The starting design is a nanobody against an FAD-binding FR-type domain-containing protein from Agrococcus.

Target sequence: MAGPERVAAVAPRFIELEVLDNQQVSPHIRRVTLGGDEVSAMTPQGFDQWFRFFMRREGQEALRVPKSPSTWFPQYLAMREQHRPWIRNYTVRDFRLDAGELDIDIVCHEDPGPGAAWAMAAERGERAVLLDEGLLYNDDGLEGEILMVGDESVLPAVAGVCGSLEDDARGTVVLEIGHRDDIQEFRRPAGVDIRWVERGSLREGQAALEELRGMRMPEEFGYAYAAGEQQLATGARRHLVRDRGIDKRRITFTGYWKLGKAYVS

Starting binder sequence: QVQLVESGGGLVQPGGSLRLSCAASGFTFRKYWMTWVRQAPGKGPEWIAVILPDGTIERTDSTKGRFTISRDNAKNTLYLQMTSLKPEDTALYYCAKPKNDITLELYRGPGTQVTVSS

In silico complex, binder last:
């Protein structure tokens, strides 16, 4: 069997939202606050709760989405190009159920993809739709220390996991960041250490992988979560399995995004 | 590992028919939905139809029911039956499968050329 199974979303459905606020919280991160009457239909699950996020393309008059949550991807492929939305996967950064508000953090750089471009342009009242996908994080009751490895795109997942862990949890988070001013503070168990690693002139993911390769593994390893750019996620898993002897069934790994060209030096 | 190999394309006159095949290997075929996509010269890819593991079909309106997707799970083969072909159906046709259930990435084959011309 592959790694741990996903945790299913509770009663998934299309949830209509509108932008309530859009703030640049650090040089390369925008926080978009979403709301609307349907936010209460989403069940908070904590951890790395994530969703499909449907956004209007520039020039479209209205946002259209597939009709059925269970077959949305085939239906999306069937949509005519002029009506097809942009879709990106995002993670819940904060969920204020009593206020009917949901935050997402979107990494924005000089040459933005469609999601970042949408985030840079979205104003109050802009509509969006989400489809809840539950969690990828699943330590499956495994005891021992948690290890997380990622880049700035994984910041919301790290924040959500840290906020959801038991107070006596122990572990290490390795987070690669391109700019120190994008570092965030968030609540975490005292036993969970965060190692911020600057990318500098290295390739995406390389600094985090070097930190991981050089660190001492905990005496009682429990569970690992590796995400972010595709090669970072796969490289971290490969190292843990091949060089550290970790059972692949204790590792969740996924690419959140993939570097557009073969190289960026 | 994953291989998708299309066949059955060729030159056909307007009004003709073709049956395209996609031979699949390197994965558990019956567990994945499959799709046909076409790409004409100078145009972006155009999605044609999807078939789910249980045989449920979703298709584009643009072919107006002239194309039928099907699968044979015992032979690990996907099909596209094309009828009443028109010059605007000229394109490279390829099959694809999802890479996983998280990203929107697809594995695709090299495709088979369909040319509709007198």
């Amino acid at each position: 069997m592959a790694g741990p199974e996903r945790v299913a979303a509770v009663a998934p459905r299309f949830i209509e939202l509108e932008v309530l606020d859009n703030q640049q919280v650090s040089p390369h991160i925008r926080r978009v606050t979403l709301g609307g009457d349907e936010v209460s239909a989403m069940t908070p699950q904590g951890f790395d709760q994530w969703f499909r996020f449907f956004m209007r393309r520039e020039g479209q008059e209205a946002l259209r989405v597939p009709k059925s949550p269970s077959t949305w991807f085939p239906q999306y492929l069937a949509m005519r190009e002029q009506h097809r939305p942009w879709i990106r996967n995002y993670t819940v950064r904060d969920f204020r159920l009593d206020a009917g508000e949901l935050d997402i953090d979107i990494v924005c750089h000089e040459d933005p993809g469609p999601g970042a471009a949408w985030a840079m342009a979205a104003e109050r009242g802009e509509r969006a739709v989400l489809l809840d996908e539950g969690l990828l994080y699943n330590d499956d009751g495994l005891e021992g220390e948690i290890l997380m490895v990622g880049d700035e795109s994984v910041l919301p997942a790290v924040a959500g996991v840290c906020g959801s862990l038991e107070d006596d949890a122990r572990g290490t988070v390795v987070l690669e960041i391109g700019h120190r001013d994008d570092i965030q503070e968030f609540r975490r168990p005292a036993g969970v250490d965060i190692r911020w690693v600057e990318r500098g002139s290295l390739r995406e993911g390389q600094a985090a992988l070097e930190e991981l390769r050089g660190m001492r593994m905990p005496e009682e390893f429990g569970y690992a979560y590796a995400a972010g750019e595709q090669q970072l996620a796969t490289g971290a898993r490969r190292h843990l399995v091949r060089d550290r002897g970790i059972d692949k069934r204790r590792i969740t790994f996924t690419g959140y995004w993939k570097l557009g060209k073969a190289y960026v030096s | 590992q994953v291989q998708l190999v299309e066949s059955g394309g060729g030159l056909v006159q307007p009004g003709g028919s073709l049956r395209l095949s996609c031979a699949a290997s390197g994965f558990t075929f019956r567990k994945y939905w499959m799709t046909w996509v076409r790409q004409a010269p100078g145009k972006g890819p155009e999605w044609i139809a999807v078939i789910l593991p249980d045989g449920t079909i979703e298709r584009t309106d643009s072919t107006k029911g002239r194309f039928t997707i099907s699968r044979d799970n015992a032979k690990n083969t996907l099909y596209l039956q094309m009828t009443s072909l028109k010059p605007e159906d000229t394109a490279l046709y390829y099959c694809a499968k999802p890479k996983n259930d998280i990203t929107l990435e697809l594995y695709r084959g090299p495709g088979t050329q369909v040319t509709v011309s007198s």

Numbering runs sequentially along each chain and follows no antibody scheme. The binder's Trp33, Trp47, Val50, Leu104 and Leu106 gather around a target helix bearing Trp72, Phe73, Pro74 and Leu77. In the binder's CDR3 loop, Ile102 rests against target Trp50 and Leu136, while Asp101 and Glu105 form salt bridges with target Arg6 and Lys258, respectively. All structures and binding changes here come from computational prediction, not measurement.

## Trial 1

Binder Trp33 touches target Phe73 and Leu77, and Ile102 touches target Trp50 and Leu136. Does p.Trp33Lys with p.Ile102Leu weaken the interaction?

Prediction: Yes, greatly. The binder can no longer be placed reliably. Lysine may be poorly suited to the nonpolar helix face, but its effect cannot be separated from leucine's different branching.

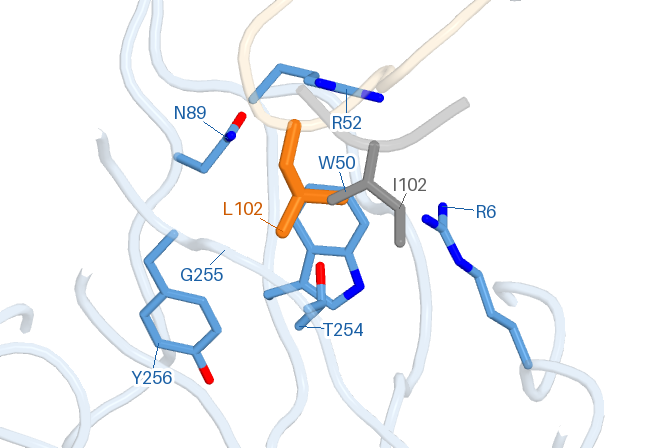
Replacement p.Ile102Leu, with the old side chain gray, the new one orange, and target residues including Trp50, Arg52 and Asn89 blue. Here and below, any dashes link polar atoms that lie close in one sampled model; the text goes by what most predictions agree on, which may be fewer bonds.

## Trial 2

Binder Val50 meets target Pro74, beside the helix residues covered by binder Trp33. How does p.Trp33Leu with p.Val50Lys change affinity?

Prediction: It probably lowers it sharply. No dependable binding mode emerges, perhaps because this hydrophobic contact loses a ring and acquires a charge.

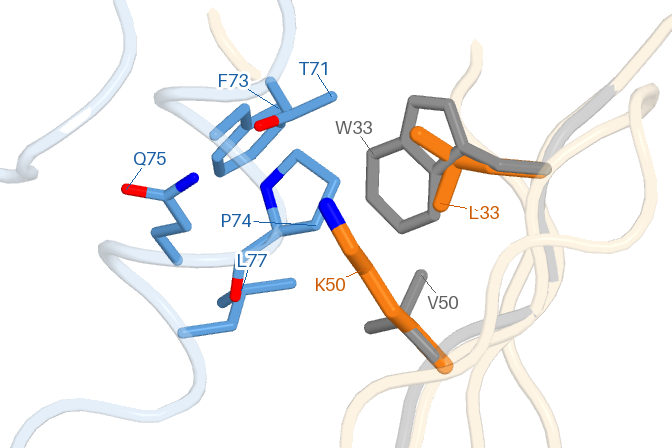
Replacements p.Val50Lys and p.Trp33Leu, overlaid on the earlier pose, with target Phe73, Pro74 and Leu77.

## Trial 3

Binder Val50 touches target Pro74, and the Ile102 backbone hydrogen-bonds to target Arg52 and Asn89. Would you keep or drop p.Val50Leu with p.Ile102His?

Prediction: Drop it; binding suffers badly. The binder's placement becomes uncertain. Flat, polar histidine may fit poorly where isoleucine meets nonpolar side chains.

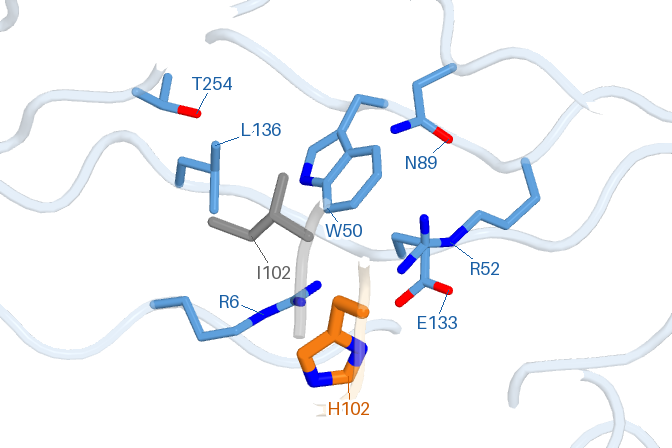
Replacement p.Ile102His with target Trp50, Asn89 and Leu136.

## Trial 4

Binder Lys31 has no lasting contact, and Leu52 grazes target Thr71 and Pro74. What does p.Lys31Asp with p.Leu52Tyr mean for target engagement?

Prediction: Probably little change, and the starting design stays. Tyr52 sits more fully against the same two residues, while Asp31 finds no partner. The added contact brings no evident benefit.

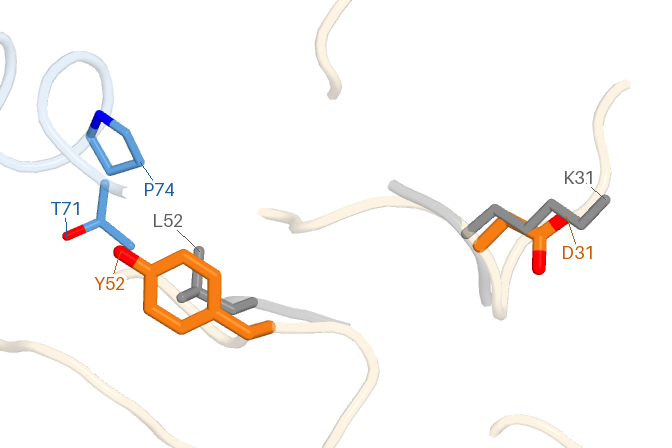
Replacements p.Leu52Tyr and p.Lys31Asp with target Thr71 and Pro74.

## Trial 5

Binder Ile102 lies against target Trp50 and Leu136, and Leu104 against target Trp72, Phe73 and Ile87. Does binding rise after p.Ile102His with p.Leu104Trp?

Prediction: No, it falls steeply. The complex is too uncertain to interpret. Histidine is again a suspect, and tryptophan may be too bulky.

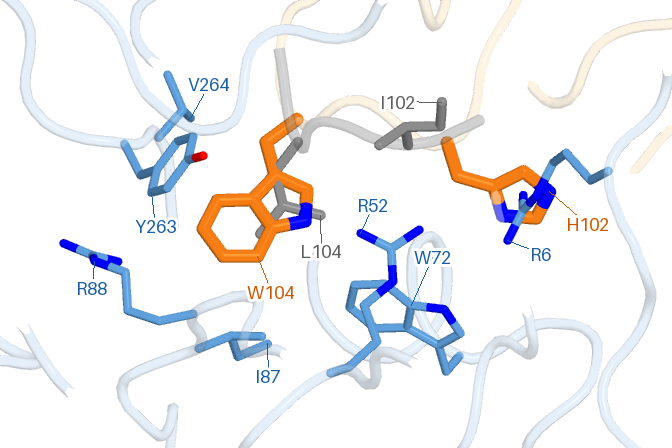
Replacements p.Leu104Trp and p.Ile102His with target Arg52, Trp72 and Ile87.

## Trial 6

The same binder pair, Ile102 and Leu104, spans target Trp50 and Trp72. Does p.Ile102Asp with p.Leu104Phe weaken the interaction?

Prediction: Yes, severely. No trustworthy arrangement results. Burying aspartate's charge against a hydrophobic surface is plausibly costly, although the larger phenylalanine could contribute.

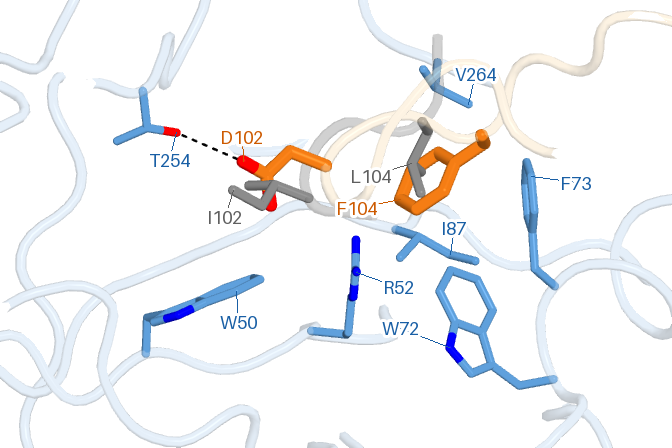
Replacements p.Leu104Phe and p.Ile102Asp with target Trp50, Trp72 and Phe73.

## Trial 7

Binder Trp33 and Val50 together cover target Phe73, Pro74 and Leu77. How does p.Trp33Gly with p.Val50Leu change affinity?

Prediction: It probably lowers it. The binder shifts, Gly33 makes no stable contact, and Leu50 reaches target Thr71 and Pro74. Losing the ring likely outweighs that gain. Since Leu50 permits a defined complex here, histidine looks the likelier problem in trial 3.

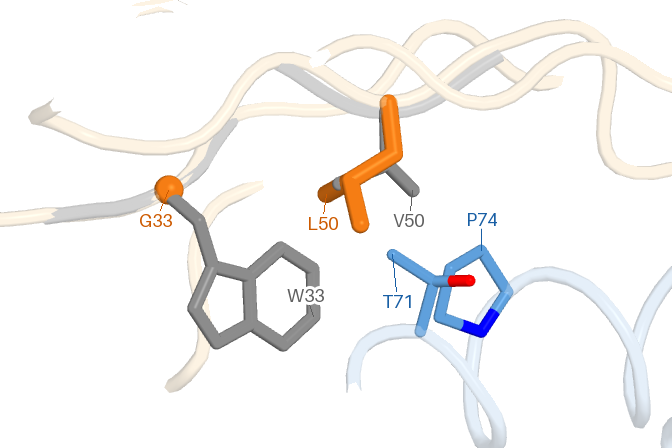
Replacements p.Val50Leu and p.Trp33Gly with target Thr71 and Pro74, the old binder overlaid on the new pose.

## Trial 8

Binder Asp101 pairs with target Arg6, and Ile102 contacts target Trp50 and Leu136. Would you keep or drop p.Asp101Gly with p.Ile102Thr?

Prediction: Drop it; binding suffers. Gly101 loses the salt bridge and a backbone hydrogen bond to target Arg52. Thr102 retains its backbone bonds and target Trp50 but loses Leu136. Both changes may matter.

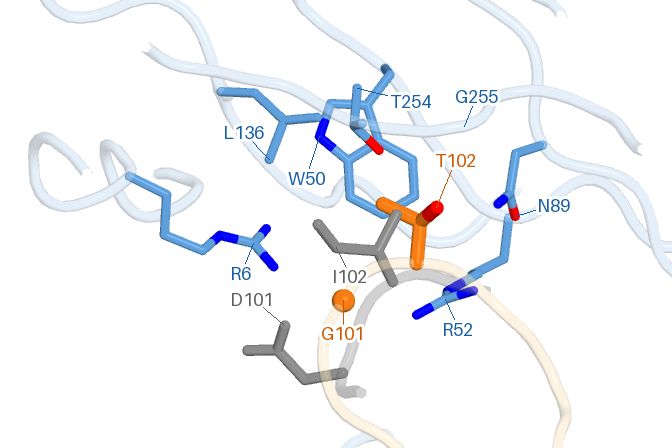
Replacements p.Ile102Thr and p.Asp101Gly with target Arg6, Trp50, Arg52 and Leu136.

## Trial 9

Binder Val50 rests on target Pro74, while Arg59 only brushes target Ala78. What follows for engagement from p.Val50Lys with p.Arg59Thr?

Prediction: Probably much weaker engagement. As in trial 2, the binder finds no convincing position, suggesting that their shared lysine is unwelcome beside the nonpolar proline ring.

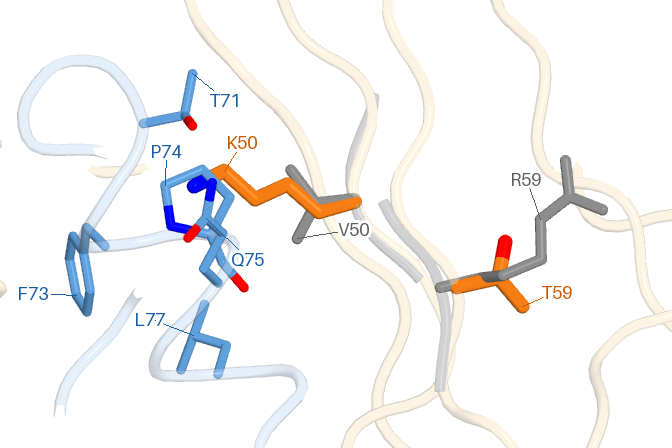
Replacements p.Val50Lys and p.Arg59Thr, overlaid on the earlier pose, with target Pro74 and Leu77.

## Trial 10

Binder Thr103 skims target Asn89 and Gly255, and Leu106 touches target Phe73. Does binding rise after p.Thr103Leu with p.Leu106Phe?

Prediction: Yes, it rises, making this the best design so far. Leu103 lies against target Trp257 and forms a backbone hydrogen bond to target Lys261. Phe106 adds target Leu77, and binder Asp101 gains a salt bridge to target Arg52. These gains apparently outweigh lost contacts from binder Ile102 to target Arg52 and binder Leu104 to target Ile87.

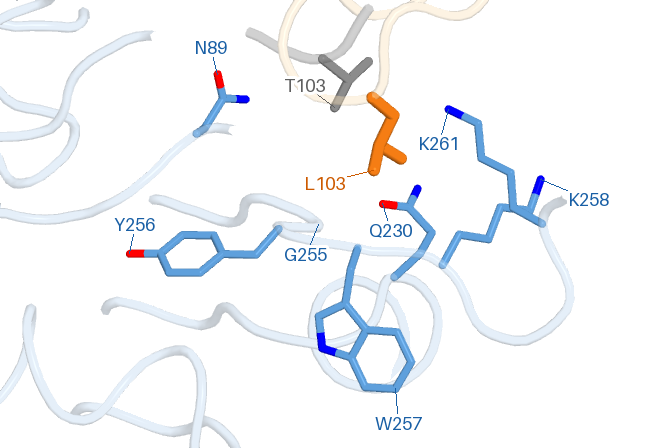
Replacement p.Thr103Leu with target Gly255, Trp257 and Lys261.

## Trial 11

Binder Val50 still meets target Pro74, and Ile102 now touches target Trp50, Leu136 and Thr254. Does p.Val50Met with p.Ile102His weaken the interaction?

Prediction: Yes, drastically. The binder's position is unresolved, as in every variant containing His102. That recurrence implicates histidine without clearing methionine.

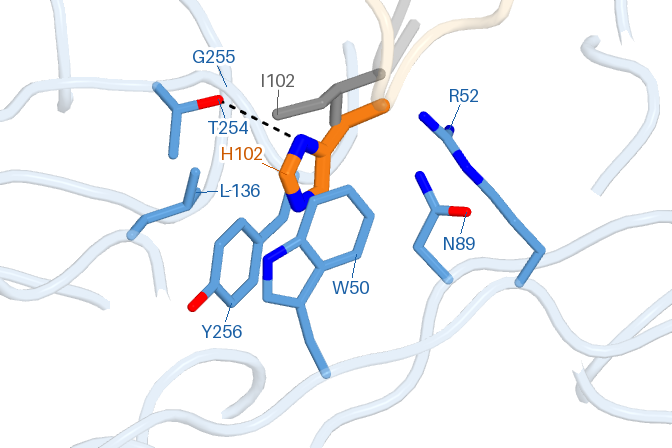
Replacement p.Ile102His with target Trp50, Leu136 and Thr254.

## Trial 12

Binder Trp33 and Phe106 both contact target Phe73 and Leu77. How does p.Trp33Phe with p.Phe106Leu change affinity?

Prediction: It probably raises it, and both replacements carry forward. Each new residue keeps those contacts, and Phe33 adds target Pro74, so the smaller ring may sit more snugly on the helix. With Leu106 restored, only Phe33 and Leu103 distinguish this binder from the start.

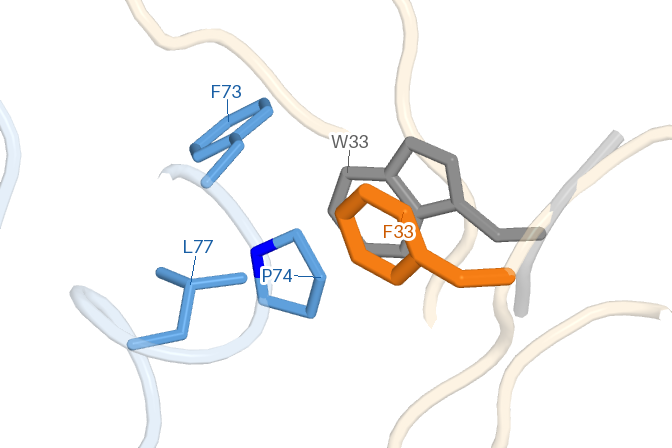
Replacement p.Trp33Phe with target Phe73, Pro74 and Leu77.

## Trial 13

Binder Phe33 covers target Phe73, Pro74 and Leu77, while Asp101 pairs with target Arg6 and Arg52. Would you keep or drop p.Phe33Val with p.Asp101Leu?

Prediction: Drop it; binding suffers greatly. Val33 reaches only target Pro74. Leu101 keeps the backbone bond to target Arg52 and touches target Phe73, but cannot form salt bridges. Reduced helix coverage and lost charge pairing probably both count.

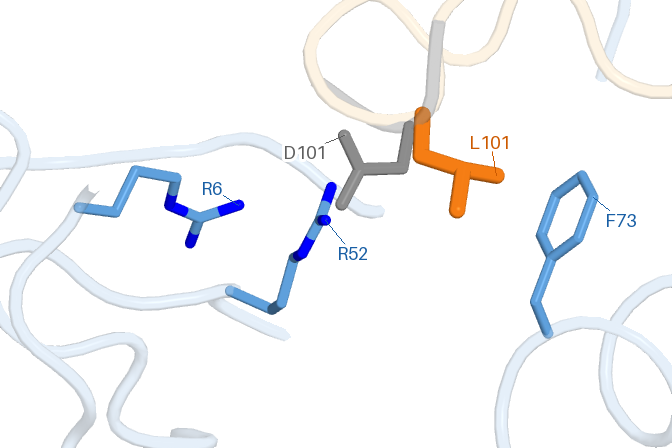
Replacement p.Asp101Leu with target Arg6, Arg52 and Phe73.

## Trial 14

Binder Phe33 lies across the target helix, and Leu104 touches target Trp72, Phe73 and Val264. What happens to engagement after p.Phe33Val with p.Leu104Val?

Prediction: It probably becomes much weaker. The binder moves, leaving Val33 scarcely reaching target Pro74, while Val104 trades target Val264 for Tyr76 and Leu77. The shorter side chains may be unable to fill the original interface.

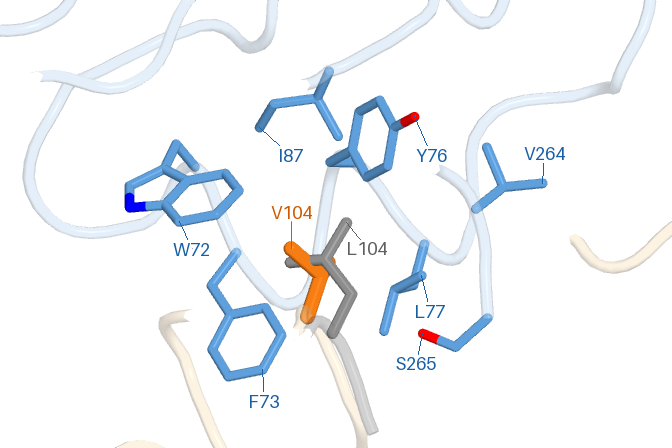
Replacement p.Leu104Val with target Trp72, Phe73, Tyr76 and Val264.

## Trial 15

Binder Thr56 has no persistent contact, while Glu58 touches and hydrogen-bonds to target Gln75. Does binding rise after p.Thr56Ser with p.Glu58Phe?

Prediction: Yes, it rises, and this becomes the best design so far. Phe58 spreads across target Thr71, Pro74 and Gln75, while Ser56 remains unengaged. The broad ring plausibly repays the lost hydrogen bond, though neither replacement is tested alone.

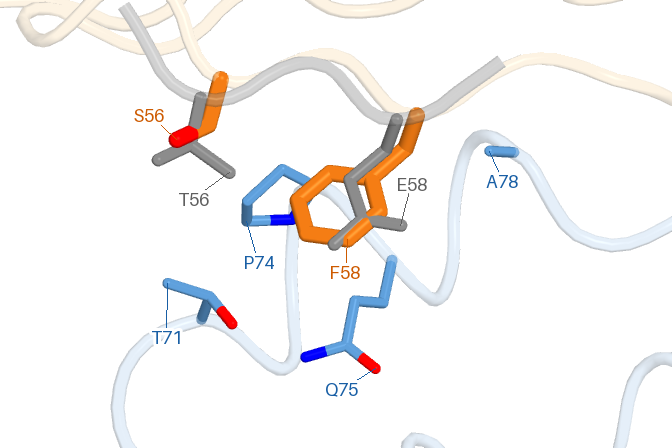
Replacements p.Glu58Phe and p.Thr56Ser with target Thr71, Pro74 and Gln75.

## Trial 16

Binder Phe33 and Phe58 each cover target Pro74 and its neighbors. Does p.Phe33Tyr with p.Phe58Glu weaken the interaction?

Prediction: Yes, by a wide margin. Tyr33 loses target Phe73 and Leu77, perhaps because its hydroxyl is hard to accommodate. Glu58 hydrogen-bonds to target Thr71 and Gln75 but leaves Pro74. Those polar bonds seem insufficient to replace the nonpolar contacts.

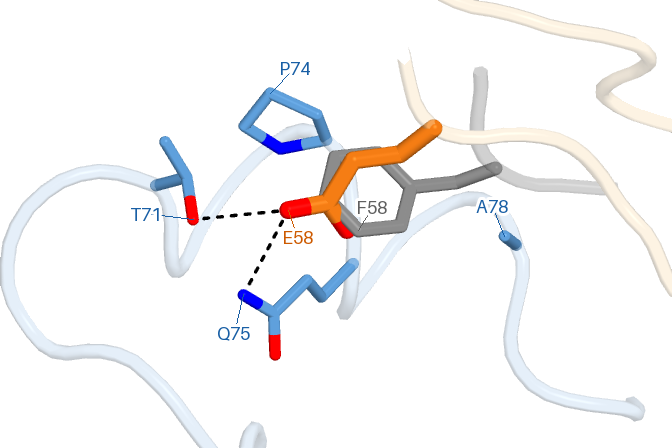
Replacement p.Phe58Glu with target Thr71, Pro74 and Gln75.

## Trial 17

Binder Leu52 and Phe58 both touch target Thr71 and Pro74, with Phe58 also reaching target Gln75. How does p.Leu52Trp with p.Phe58Ile change affinity?

Prediction: It probably lowers it greatly. Trp52 adds no new partners, and Ile58 retains only target Gln75. Loss of the flat ring is a likely cause, and crowding by tryptophan is also possible.

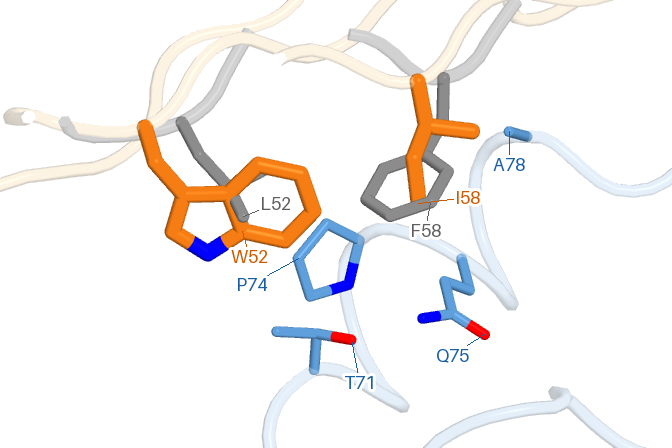
Replacements p.Phe58Ile and p.Leu52Trp with target Thr71, Pro74 and Gln75.

## The final design and what the target wants

The best design overall comes from trial 15. It carries p.Trp33Phe, p.Thr56Ser, p.Glu58Phe and p.Thr103Leu, and is predicted to bind far better than the start.

Final binder sequence: QVQLVESGGGLVQPGGSLRLSCAASGFTFRKYFMTWVRQAPGKGPEWIAVILPDGSIFRTDSTKGRFTISRDNAKNTLYLQMTSLKPEDTALYYCAKPKNDILLELYRGPGTQVTVSS

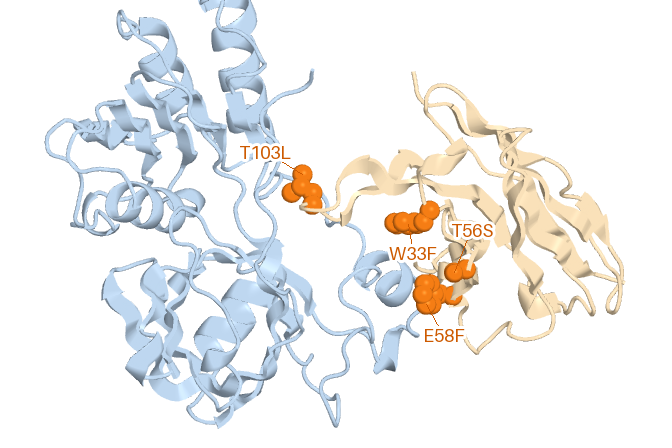
The final complex, with the target pale blue, the binder pale orange, and side chains differing from the start as orange spheres.

The predictions favor well-fitted hydrophobic cover over target Thr71 to Leu77. The binder supplies this with phenylalanines at 33 and 58, supported by Trp47, Val50, Leu52, Leu104 and Leu106. In CDR3, they also favor aliphatic side chains at 102 and 103, with isoleucine against target Trp50 and Leu136 and leucine against target Trp257 and Tyr263. Acidic binder residues flank these, Asp101 pairing with target Arg6 and Arg52, and Glu105 with target Lys258.

The predictions disfavor binders with lysine at 50, polar or charged residues at 102, no acid at 101, a resized side chain at 104, or no ring at 33 or 58. Hydrophobicity alone may not suffice, since variants with Leu102 or Tyr33 also fare poorly. Because the replacements come in pairs, these preferences for individual positions remain inferences.